# A nanobody against a fungal acyl carrier protein

The target is a putative mitochondrial acyl carrier protein from Ascomycota.

Target sequence: MLSRFSSQLRFISAVRPVIPKFQPLRFYSVARPDAEKRILKVVSSFDKIQDPKKVTPTSTFANDLGLDSLDAVEVVMAIEEEFSIQIPDKDADEITSVGDAISYITKNPEAK

Starting nanobody, numbered sequentially along the chain: QVQLQESGGGLVQAGGSLRLSCAASGQTSSIYYMGWFRQAPGKEREFVALIVWDTGRAYYADSVQGRFTISRDNAETTVYLQMNSLKPEDTAVYYCAAVLQPSIGSKDRIDYWGQGTQVTVSS

A model of the two together, with the target as the first chain:
């Protein structure tokens, strides 16, 4: 109830010109700091990772974090769930680090 | 309890094809995903493919991408592995696996294993 009056005002005002004063730089994609925070949280939750300090924006899944091919698939599955997307197999094959995942999410307009 | 029974293994020439089957029985209603692993002599068991039961979403190891296809039959609670363009390095015992509750990133995430079926690819 507290915001009902405010909602009515915003709705009425939305009949005005649709040209926004500020255009989004990424067309509704997830901003890089937000993608980074959420991906680091997802990867840090893996039981195999004994030292969470190893999970950085540049960490590679295999070499730095010791993850095997099933682990890499499960990272992709967790990212797809976190951002409500499906990552095509060809793109998923190229995600081999935390940084790769962050870059993919920030460039994907469907990521939420 | 879930029981897994593989079939379809055999001897095939390089470049050939085989189709593996794995029938699940018992308390199958809680299966989250099923998949295939393989173990060559003297090597560790390695992931091949999995399919998420509810959605049919499939994932593959890099070494088999584009050559192998995993699929499911919900009515029979059965998964298949269509293996095309087989290479001698695909020679292994192939194991069916089932996961009831996902424990992403866990070392002990596979709940049930089949007994395995031998695939031999001759050159």
């Amino acid at each position: 109830m507290l915001s009902r009056f405010s909602s009515q005002l915003r709705f009425i005002s939305a009949v005005r010109p649709v040209i926004p004063k500020f255009q989004p730089l990424r067309f509704y994609s997830v901003a890089r700091p937000d993608a980074e925070k959420r991906i680091l949280k997802v990867v840090s939750s893996f039981d195999k990772i004994q030292d969470p300090k190893k999970v950085t924006p540049t960490s590679t899944f295999a070499n730095d974090l010791g993850l095997d091919s099933l682990d890499a698939v499960e990272v992709v599955m967790a990212i797809e769930e976190e951002f409500s997307i499906q990552i095509p197999d060809k793109d998923a094959d190229e995600i081999t680090s935390v940084g790769d995942a962050i870059s993919y999410i920030t460039k994907n307009p469907e990521a939420k | 309890q879930v029981q897994l029974q593989e079939s379809g293994g055999g001897l095939v020439q390089a470049g050939g094809s085989l189709r593996l089957s794995c029938a699940a029985s018992g308390q199958t209603s809680s299966i989250y995903y099923m998949g295939w692993f393989r173990q060559a002599p003297g090597k560790e068991r390695e992931f091949v493919a999995l399919i998420v039961w509810d959605t049919g979403r499939a994932y593959y190891a890099d070494s088999v991408q584009g050559r192998f296809t995993i699929s499911r039959d919900n009515a029979e609670t059965t998964v298949y592995l269509q293996m095309n363009s087989l290479k001698p390095e695909d020679t292994a015992v192939y194991y069916c696996a089932a996961v009831l509750q996902p424990s992403i990133g866990s070392k002990d995430r596979i709940d049930y294993w089949g007994q395995g079926t031998q695939v031999t690819v001759s050159s």

All structures and outcomes here are computed predictions, and none has been measured in an assay.

## Round 1: I104V/G105V/K107M

The predicted grip of I104V/G105V/K107M loosens relative to the template, the best design so far. In the binder's CDR3, I104 lies against target F46 and E74, the G105 backbone hydrogen-bonds to target D47, K48 and E74, and K107 rests on target K48. None of the replacements holds a steady contact. Valine may restrict a backbone shape that glycine allows, though the three effects cannot be separated.

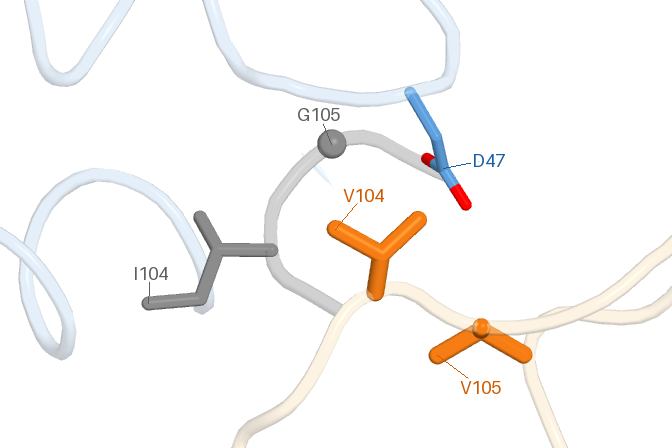
I104V and G105V near target D47, with the old binder overlaid on the new pose; old side chains are gray, new ones orange and target residues blue. Here and below, any dashes link polar atoms that lie close in one sampled model; the discussion ignores those that don't recur across predictions.

## Round 2: Y32T

Predicted affinity is compromised by Y32T. The tyrosine ring in CDR1 covers target M77, whereas threonine makes no lasting contact. The shorter side chain probably cannot reach this hydrophobic spot.

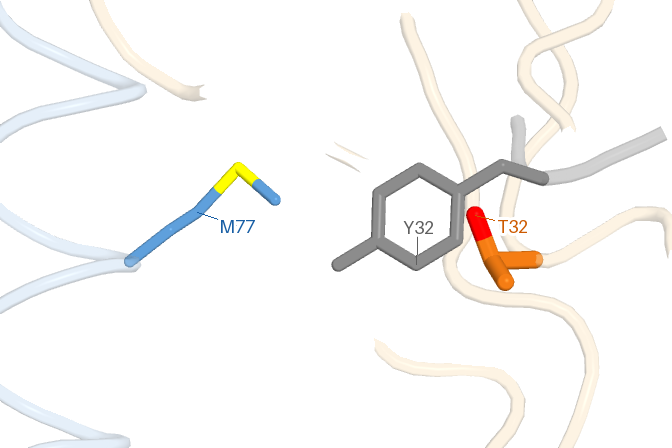
Y32T with target M77.

## Round 3: I104Y

I104Y is predicted to benefit binding, and the variant becomes the template. Tyrosine keeps isoleucine's contacts with target F46 and E74, extends to M77, A78 and E81, and hydrogen-bonds to E81. An aromatic ring with a polar tip appears well matched to a hydrophobic patch bordered by carboxylates. Elsewhere, binder F47 gains contact with target S69, while binder Q65 loses its hydrogen bond to target D89.

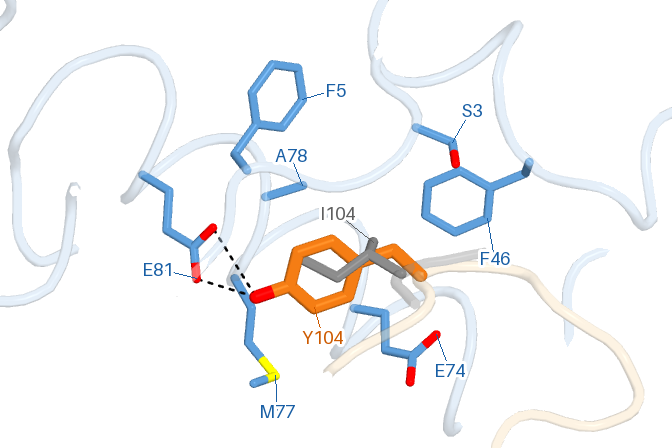
I104Y among target F46, E74, M77, A78 and E81, with the old binder overlaid on the new pose.

## Round 4: V99K/S106R

The computed outcome of V99K/S106R is a loss of binding. Both mutations bring positive charge into CDR3 near acidic target residues, yet neither forms a salt bridge here. K99 only grazes target E74, and R106, like the serine before it, only brushes target D47. The backbone hydrogen bond from binder G105 to target E74 is lost, which may outweigh renewed packing of binder Y32 on target M77.

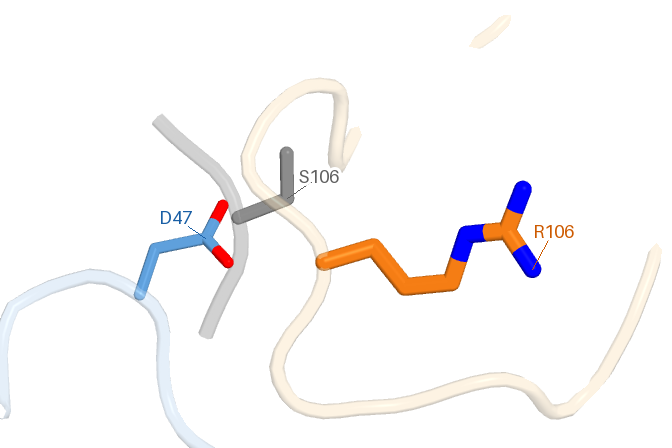
S106R beside target D47.

## Round 5: A58P/S106R/K107R

A58P/S106R/K107R is expected to weaken binding. In CDR2, proline retains alanine's marginal contact with target D89. R106 now rests against target D47, but R107 gives up lysine's light touch on that residue. Target E74 loses both its hydrogen bond to binder G105 and its packing with binder R109, suggesting a less well seated CDR3.

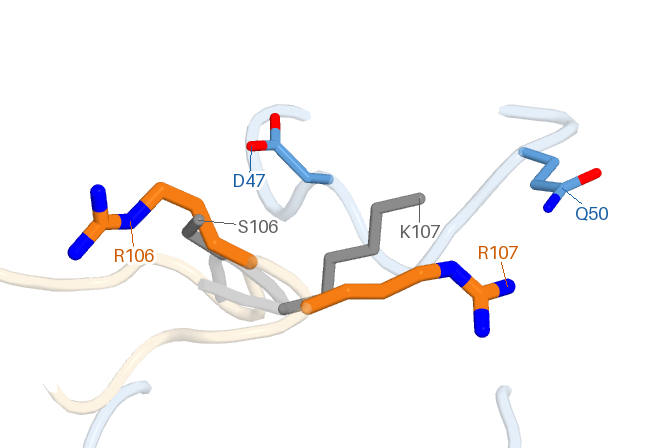
S106R and K107R near target D47 and Q50.

## Round 6: S106R/K107R

With S106R/K107R, the modelled hold on the target loosens. R106 forms a salt bridge with target D47, while R107 finds no stable partner. Binder G105 loses its backbone bonds to target D47 and E74, and binder Y104 comes away from target M77. One new ion pair apparently does not repay these losses.

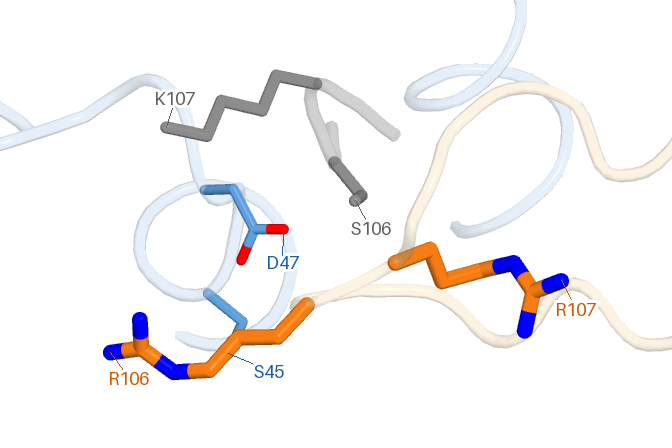
S106R and K107R near target S45 and D47, with the old binder overlaid on the new pose.

## Round 7: A58P/P102R

Predicted affinity is essentially unaltered by A58P/P102R, so the template stays. Where the CDR3 proline has no steady contact, R102 makes a salt bridge with target E81, and binder Y32, Y59 and Q65 also gain contacts. However, P58 drifts from target D89, binder F47 leaves target S69, and binder G105 loses its bond to target D47. Gains and losses seem to cancel.

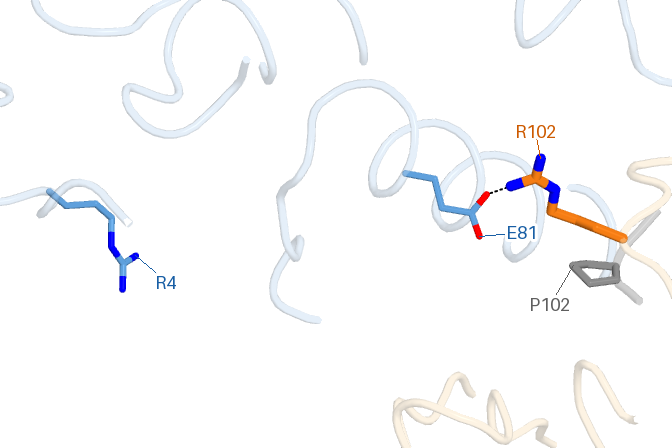
P102R with target R4 and E81.

## Round 8: Y59L/P102V/G105A

Y59L/P102V/G105A is predicted to be severely detrimental, and no reliable binding pose emerges. In the template, Y59 of CDR2 lies across target V73 and M77 and hydrogen-bonds to E80, a bond that leucine cannot make. Alanine adds a methyl group at binder position 105, where the backbone meets target D47 and E74. Either change could be costly, while binder P102 has no steady target contact to lose.

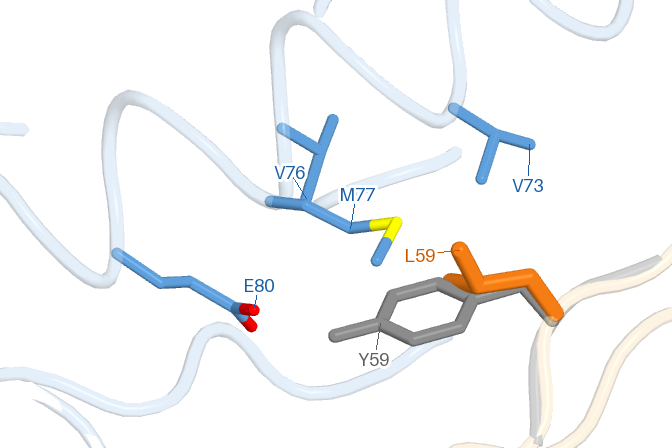
Y59L near target V73, V76, M77 and E80, with the variant placed on the template's pose.

## Round 9: A58P/K107R

The predicted result of A58P/K107R is a loss of binding. The light contacts of binder A58 with target D89 and binder K107 with target D47 both vanish, as does the bond from binder G105 to target E74. That bond is missing from all three variants carrying K107R, hinting that arginine disturbs the loop despite conserving the charge, although it is never tested alone.

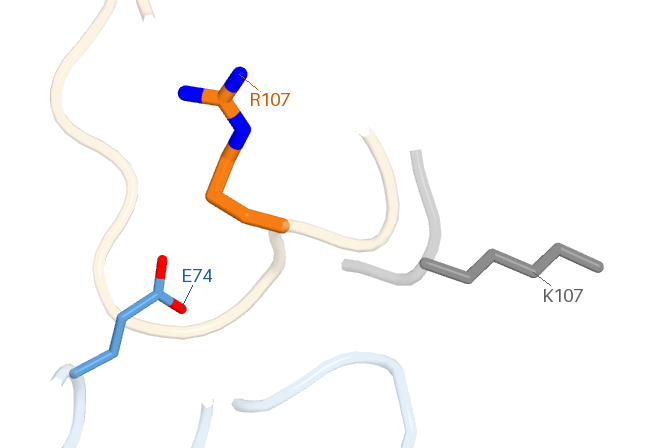
K107R and target E74, with the old binder overlaid on the new pose.

## Round 10: Y104N

Y104N is expected to weaken binding. Asparagine keeps none of the ring's contacts with target F46, E74, M77, A78 and E81. The pose shifts, and binder G105 loses both backbone hydrogen bonds. This single mutation suggests that a large side chain at 104 helps hold the neighboring backbone against the target.

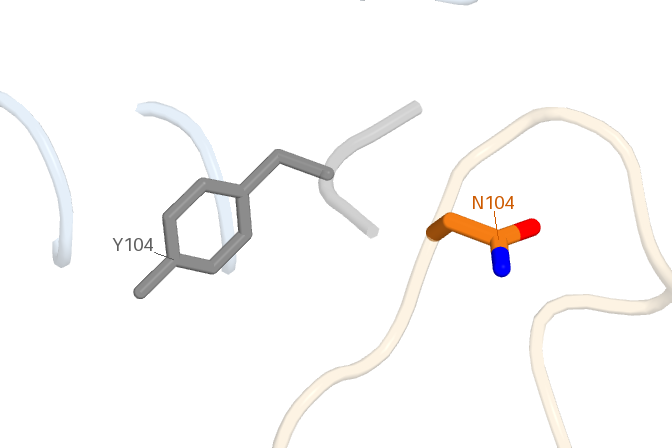
Y104N, with the old binder overlaid on the new pose and no target residue near enough to draw.

## Round 11: Y32Q/S103D

The predicted grip slackens with Y32Q/S103D. In this template binder Y32 hydrogen-bonds to target E81, and glutamine does not take over that role. In CDR3, S103 skims target E74, whereas aspartate makes no steady contact and may be repelled by the like charge. Binder K107 settles against target D47, apparently without making up the difference.

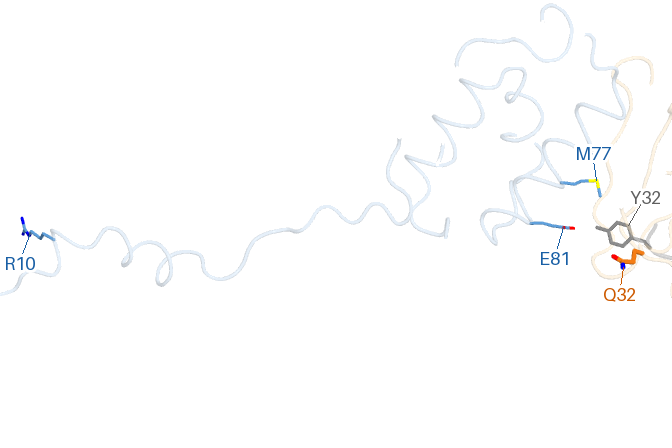
Y32Q with target R10, M77 and E81.

## Round 12: Y33E/P102S/Y104T

Predicted affinity is severely compromised by Y33E/P102S/Y104T, with no dependable pose. Glutamate replaces a CDR1 tyrosine that hydrogen-bonds to target E74, potentially setting acid against acid. Threonine removes the broad aromatic contact at binder position 104, and serine relaxes the loop at 102. The tyrosine losses are the likelier causes, but neither is isolated.

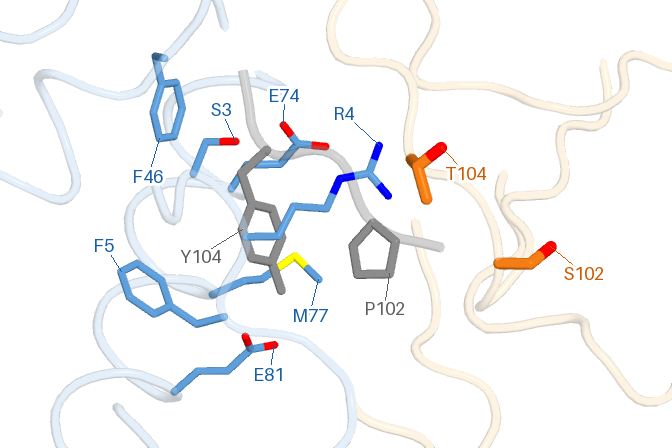
Y104T and P102S near target F46, E74, M77 and E81, with the variant placed on the template's pose.

## Round 13: Y32F/A58P/V99K

Y32F/A58P/V99K is likely to benefit binding, by prediction, and all three mutations enter the template. F32 exchanges tyrosine's hydrogen bond to target E81 for packing on target M77. K99 forms a salt bridge with target E74, which valine cannot do, while binder R109 releases E74 but stays paired with target D68 and D71. P58 still only brushes target D89, though nearby binder Y59 and Q65 gain contacts with target E80 and D89, respectively. Spreading two basic side chains across three acids may help, but no single mutation can claim the gain.

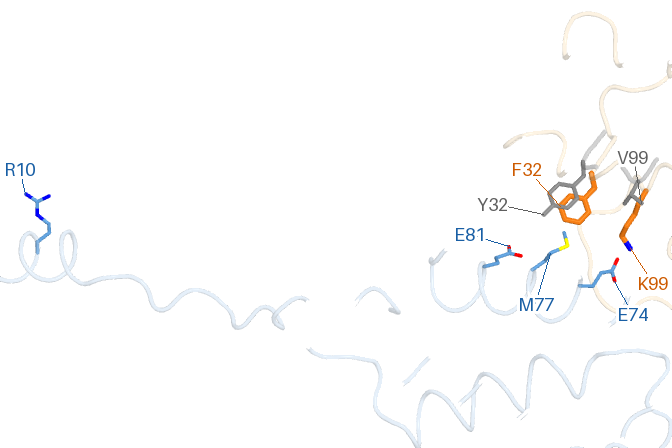
Y32F and V99K with target R10, E74, M77 and E81.

## Round 14: K107W/R109K

The computed outcome of K107W/R109K is a large loss of binding, accompanied by a shifted pose. Binder K107 had lain against target D47 and K48, but tryptophan moves to target F46, M77, A78 and E81, the patch used by Y104 in the template. K109 pairs with target D47, abandoning arginine's contacts with target D68, L70 and D71. The new contacts seem a poor substitute for the original arrangement.

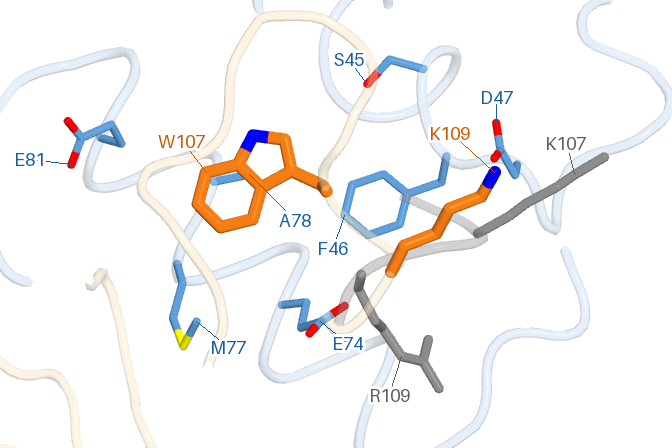
K107W and R109K with target F46, D47, M77, A78 and E81, the old binder overlaid on the new pose.

## Round 15: Y33I/R57Y/R109V

Y33I/R57Y/R109V is expected to weaken binding greatly, and the model finds no credible pose. All three CDRs lose a polar side chain's partnership. In the template, Y33 hydrogen-bonds to target E74, R57 engages target E80 and the I87 backbone, and R109 bridges target D68 and D71. Removing two positive charges probably suits this acidic surface badly, though each mutation's share is unknown.

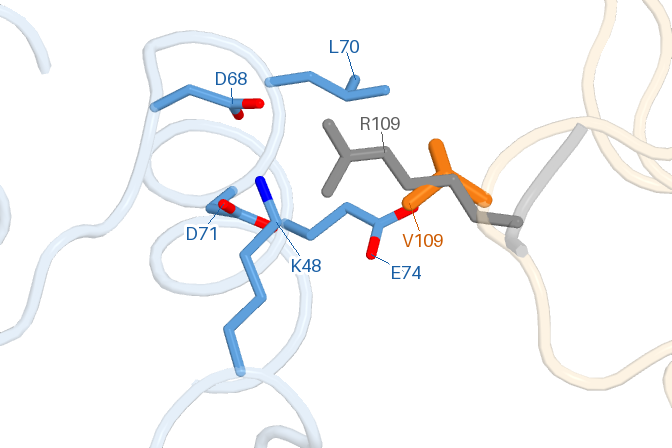
R109V near target K48, D68, L70, D71 and E74, with the variant placed on the template's pose.

## Round 16: M34I/S106R

The predicted grip of M34I/S106R tightens, and both mutations join the template. Serine at 106 only skims target D47 and E74, whereas arginine forms a salt bridge with D47 and a hydrogen bond to the target S45 backbone. Binder G105 keeps its backbone bond to target E74, unlike in rounds 4 to 6, which may explain the different result. Binder Q65 lets go of target D89. Neither residue at CDR1 position 34 has a steady target contact, but an indirect contribution remains possible.

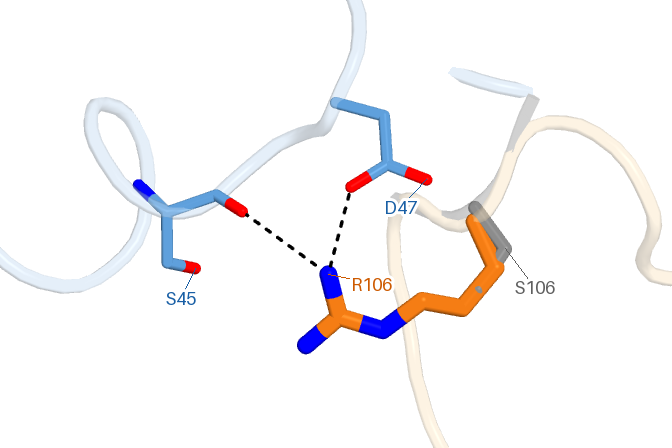
S106R with target S45 and D47.

## Round 17: R109G

Predicted affinity is heavily compromised by R109G. Glycine loses the salt bridges to target D68 and D71 and the packing on target L70. Although the arginine sits near a like charge, target K48, its favorable contacts evidently dominate. This single mutation marks binder R109 as a likely anchor.

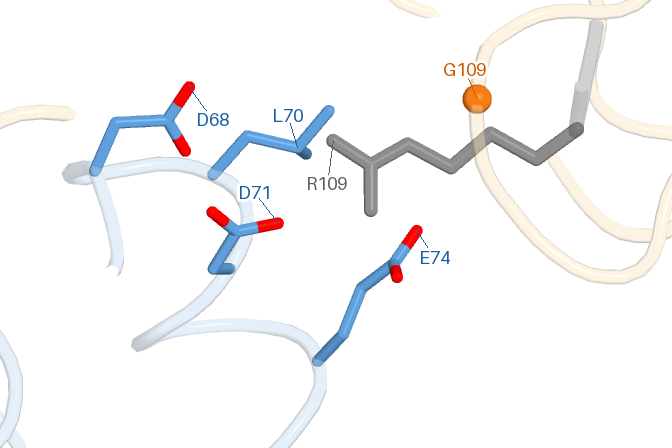
R109G with target D68, L70, D71 and E74.

## Round 18: V52T/Y104I/R106Y

V52T/Y104I/R106Y is predicted to be strongly detrimental. I104 still touches target F46, E74, M77 and A78, but cannot hydrogen-bond to E81. Y106 merely brushes target S45 and D47, where arginine made a hydrogen bond and a salt bridge. In CDR2, threonine skims target M77 much as valine does. With the packing at 104 largely preserved, the missing polar interactions are the probable cost.

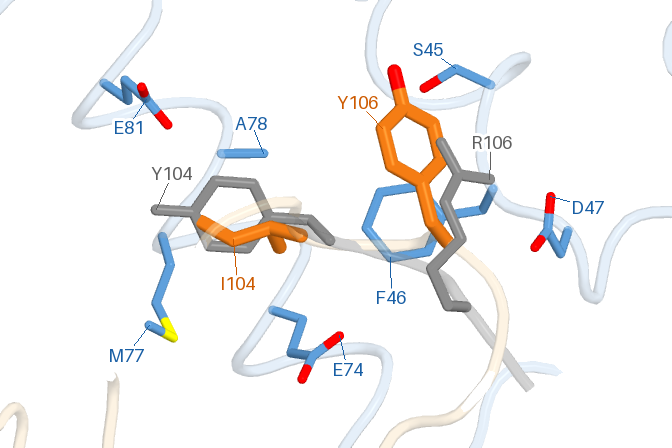
Y104I and R106Y with target S45, F46, D47, E74, M77, A78 and E81.

## Round 19: Y104R/G105S

The modelled outcome of Y104R/G105S is a large loss of binding. Despite the acids nearby, R104 finds no steady partner, and S105 exchanges glycine's two backbone bonds for a faint contact with target D47. The pose shifts, binder Y33 and L50 leave target M77, and binder R106 loses its salt bridge. Positive charge apparently cannot replace the fit of this tyrosine and glycine pair.

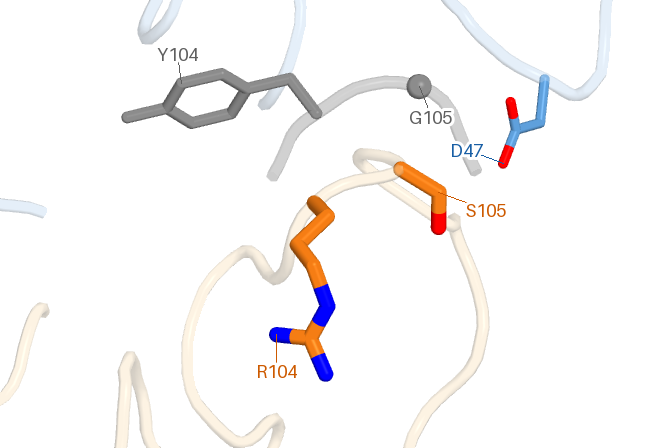
Y104R and G105S near target D47, with the old binder overlaid on the new pose.

## What the predictions favor

The best design is the template from round 16, carrying Y32F/M34I/A58P/V99K/I104Y/S106R. Its interface is modelled with confidence, and its predicted binding is far better than that of the starting nanobody.

Final sequence: QVQLQESGGGLVQAGGSLRLSCAASGQTSSIFYIGWFRQAPGKEREFVALIVWDTGRPYYADSVQGRFTISRDNAETTVYLQMNSLKPEDTAVYYCAAKLQPSYGRKDRIDYWGQGTQVTVSS

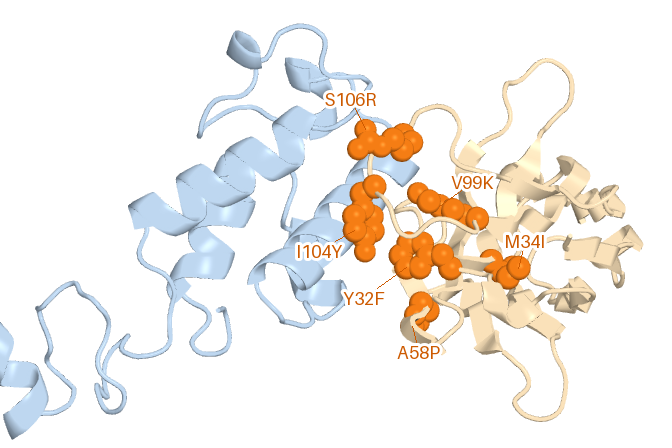
The final complex, with the target pale blue, the binder pale orange and side chains that differ from the start shown as orange spheres.

The predictions favor aromatic cover for the target's hydrophobic residues. Tyrosine at binder position 104 is the best supported choice, spanning target F46, M77 and A78 while hydrogen-bonding to E81. Binder F32, Y33 and Y59 gather around target M77, with the tyrosines also bonding to E74 and E80. Framework F37 and F47 of the binder cover target L70, though neither is varied here.

Around this patch, the predictions favor basic side chains with definite partners: binder R109 with target D68 and D71, K99 with target E74, R106 with target D47, and R57 with target E80. Only R109 is tested alone. Binder G105 and K107 are best kept, since every variant replacing either fares worse, albeit always alongside other mutations.

The changes to avoid are smaller, nonaromatic residues at binder positions 32 and 104, loss of the arginine at 109, and probably new acids facing target E74. Added positive charge appears useful only when the CDR3 backbone keeps its hydrogen bonds to target D47 and E74.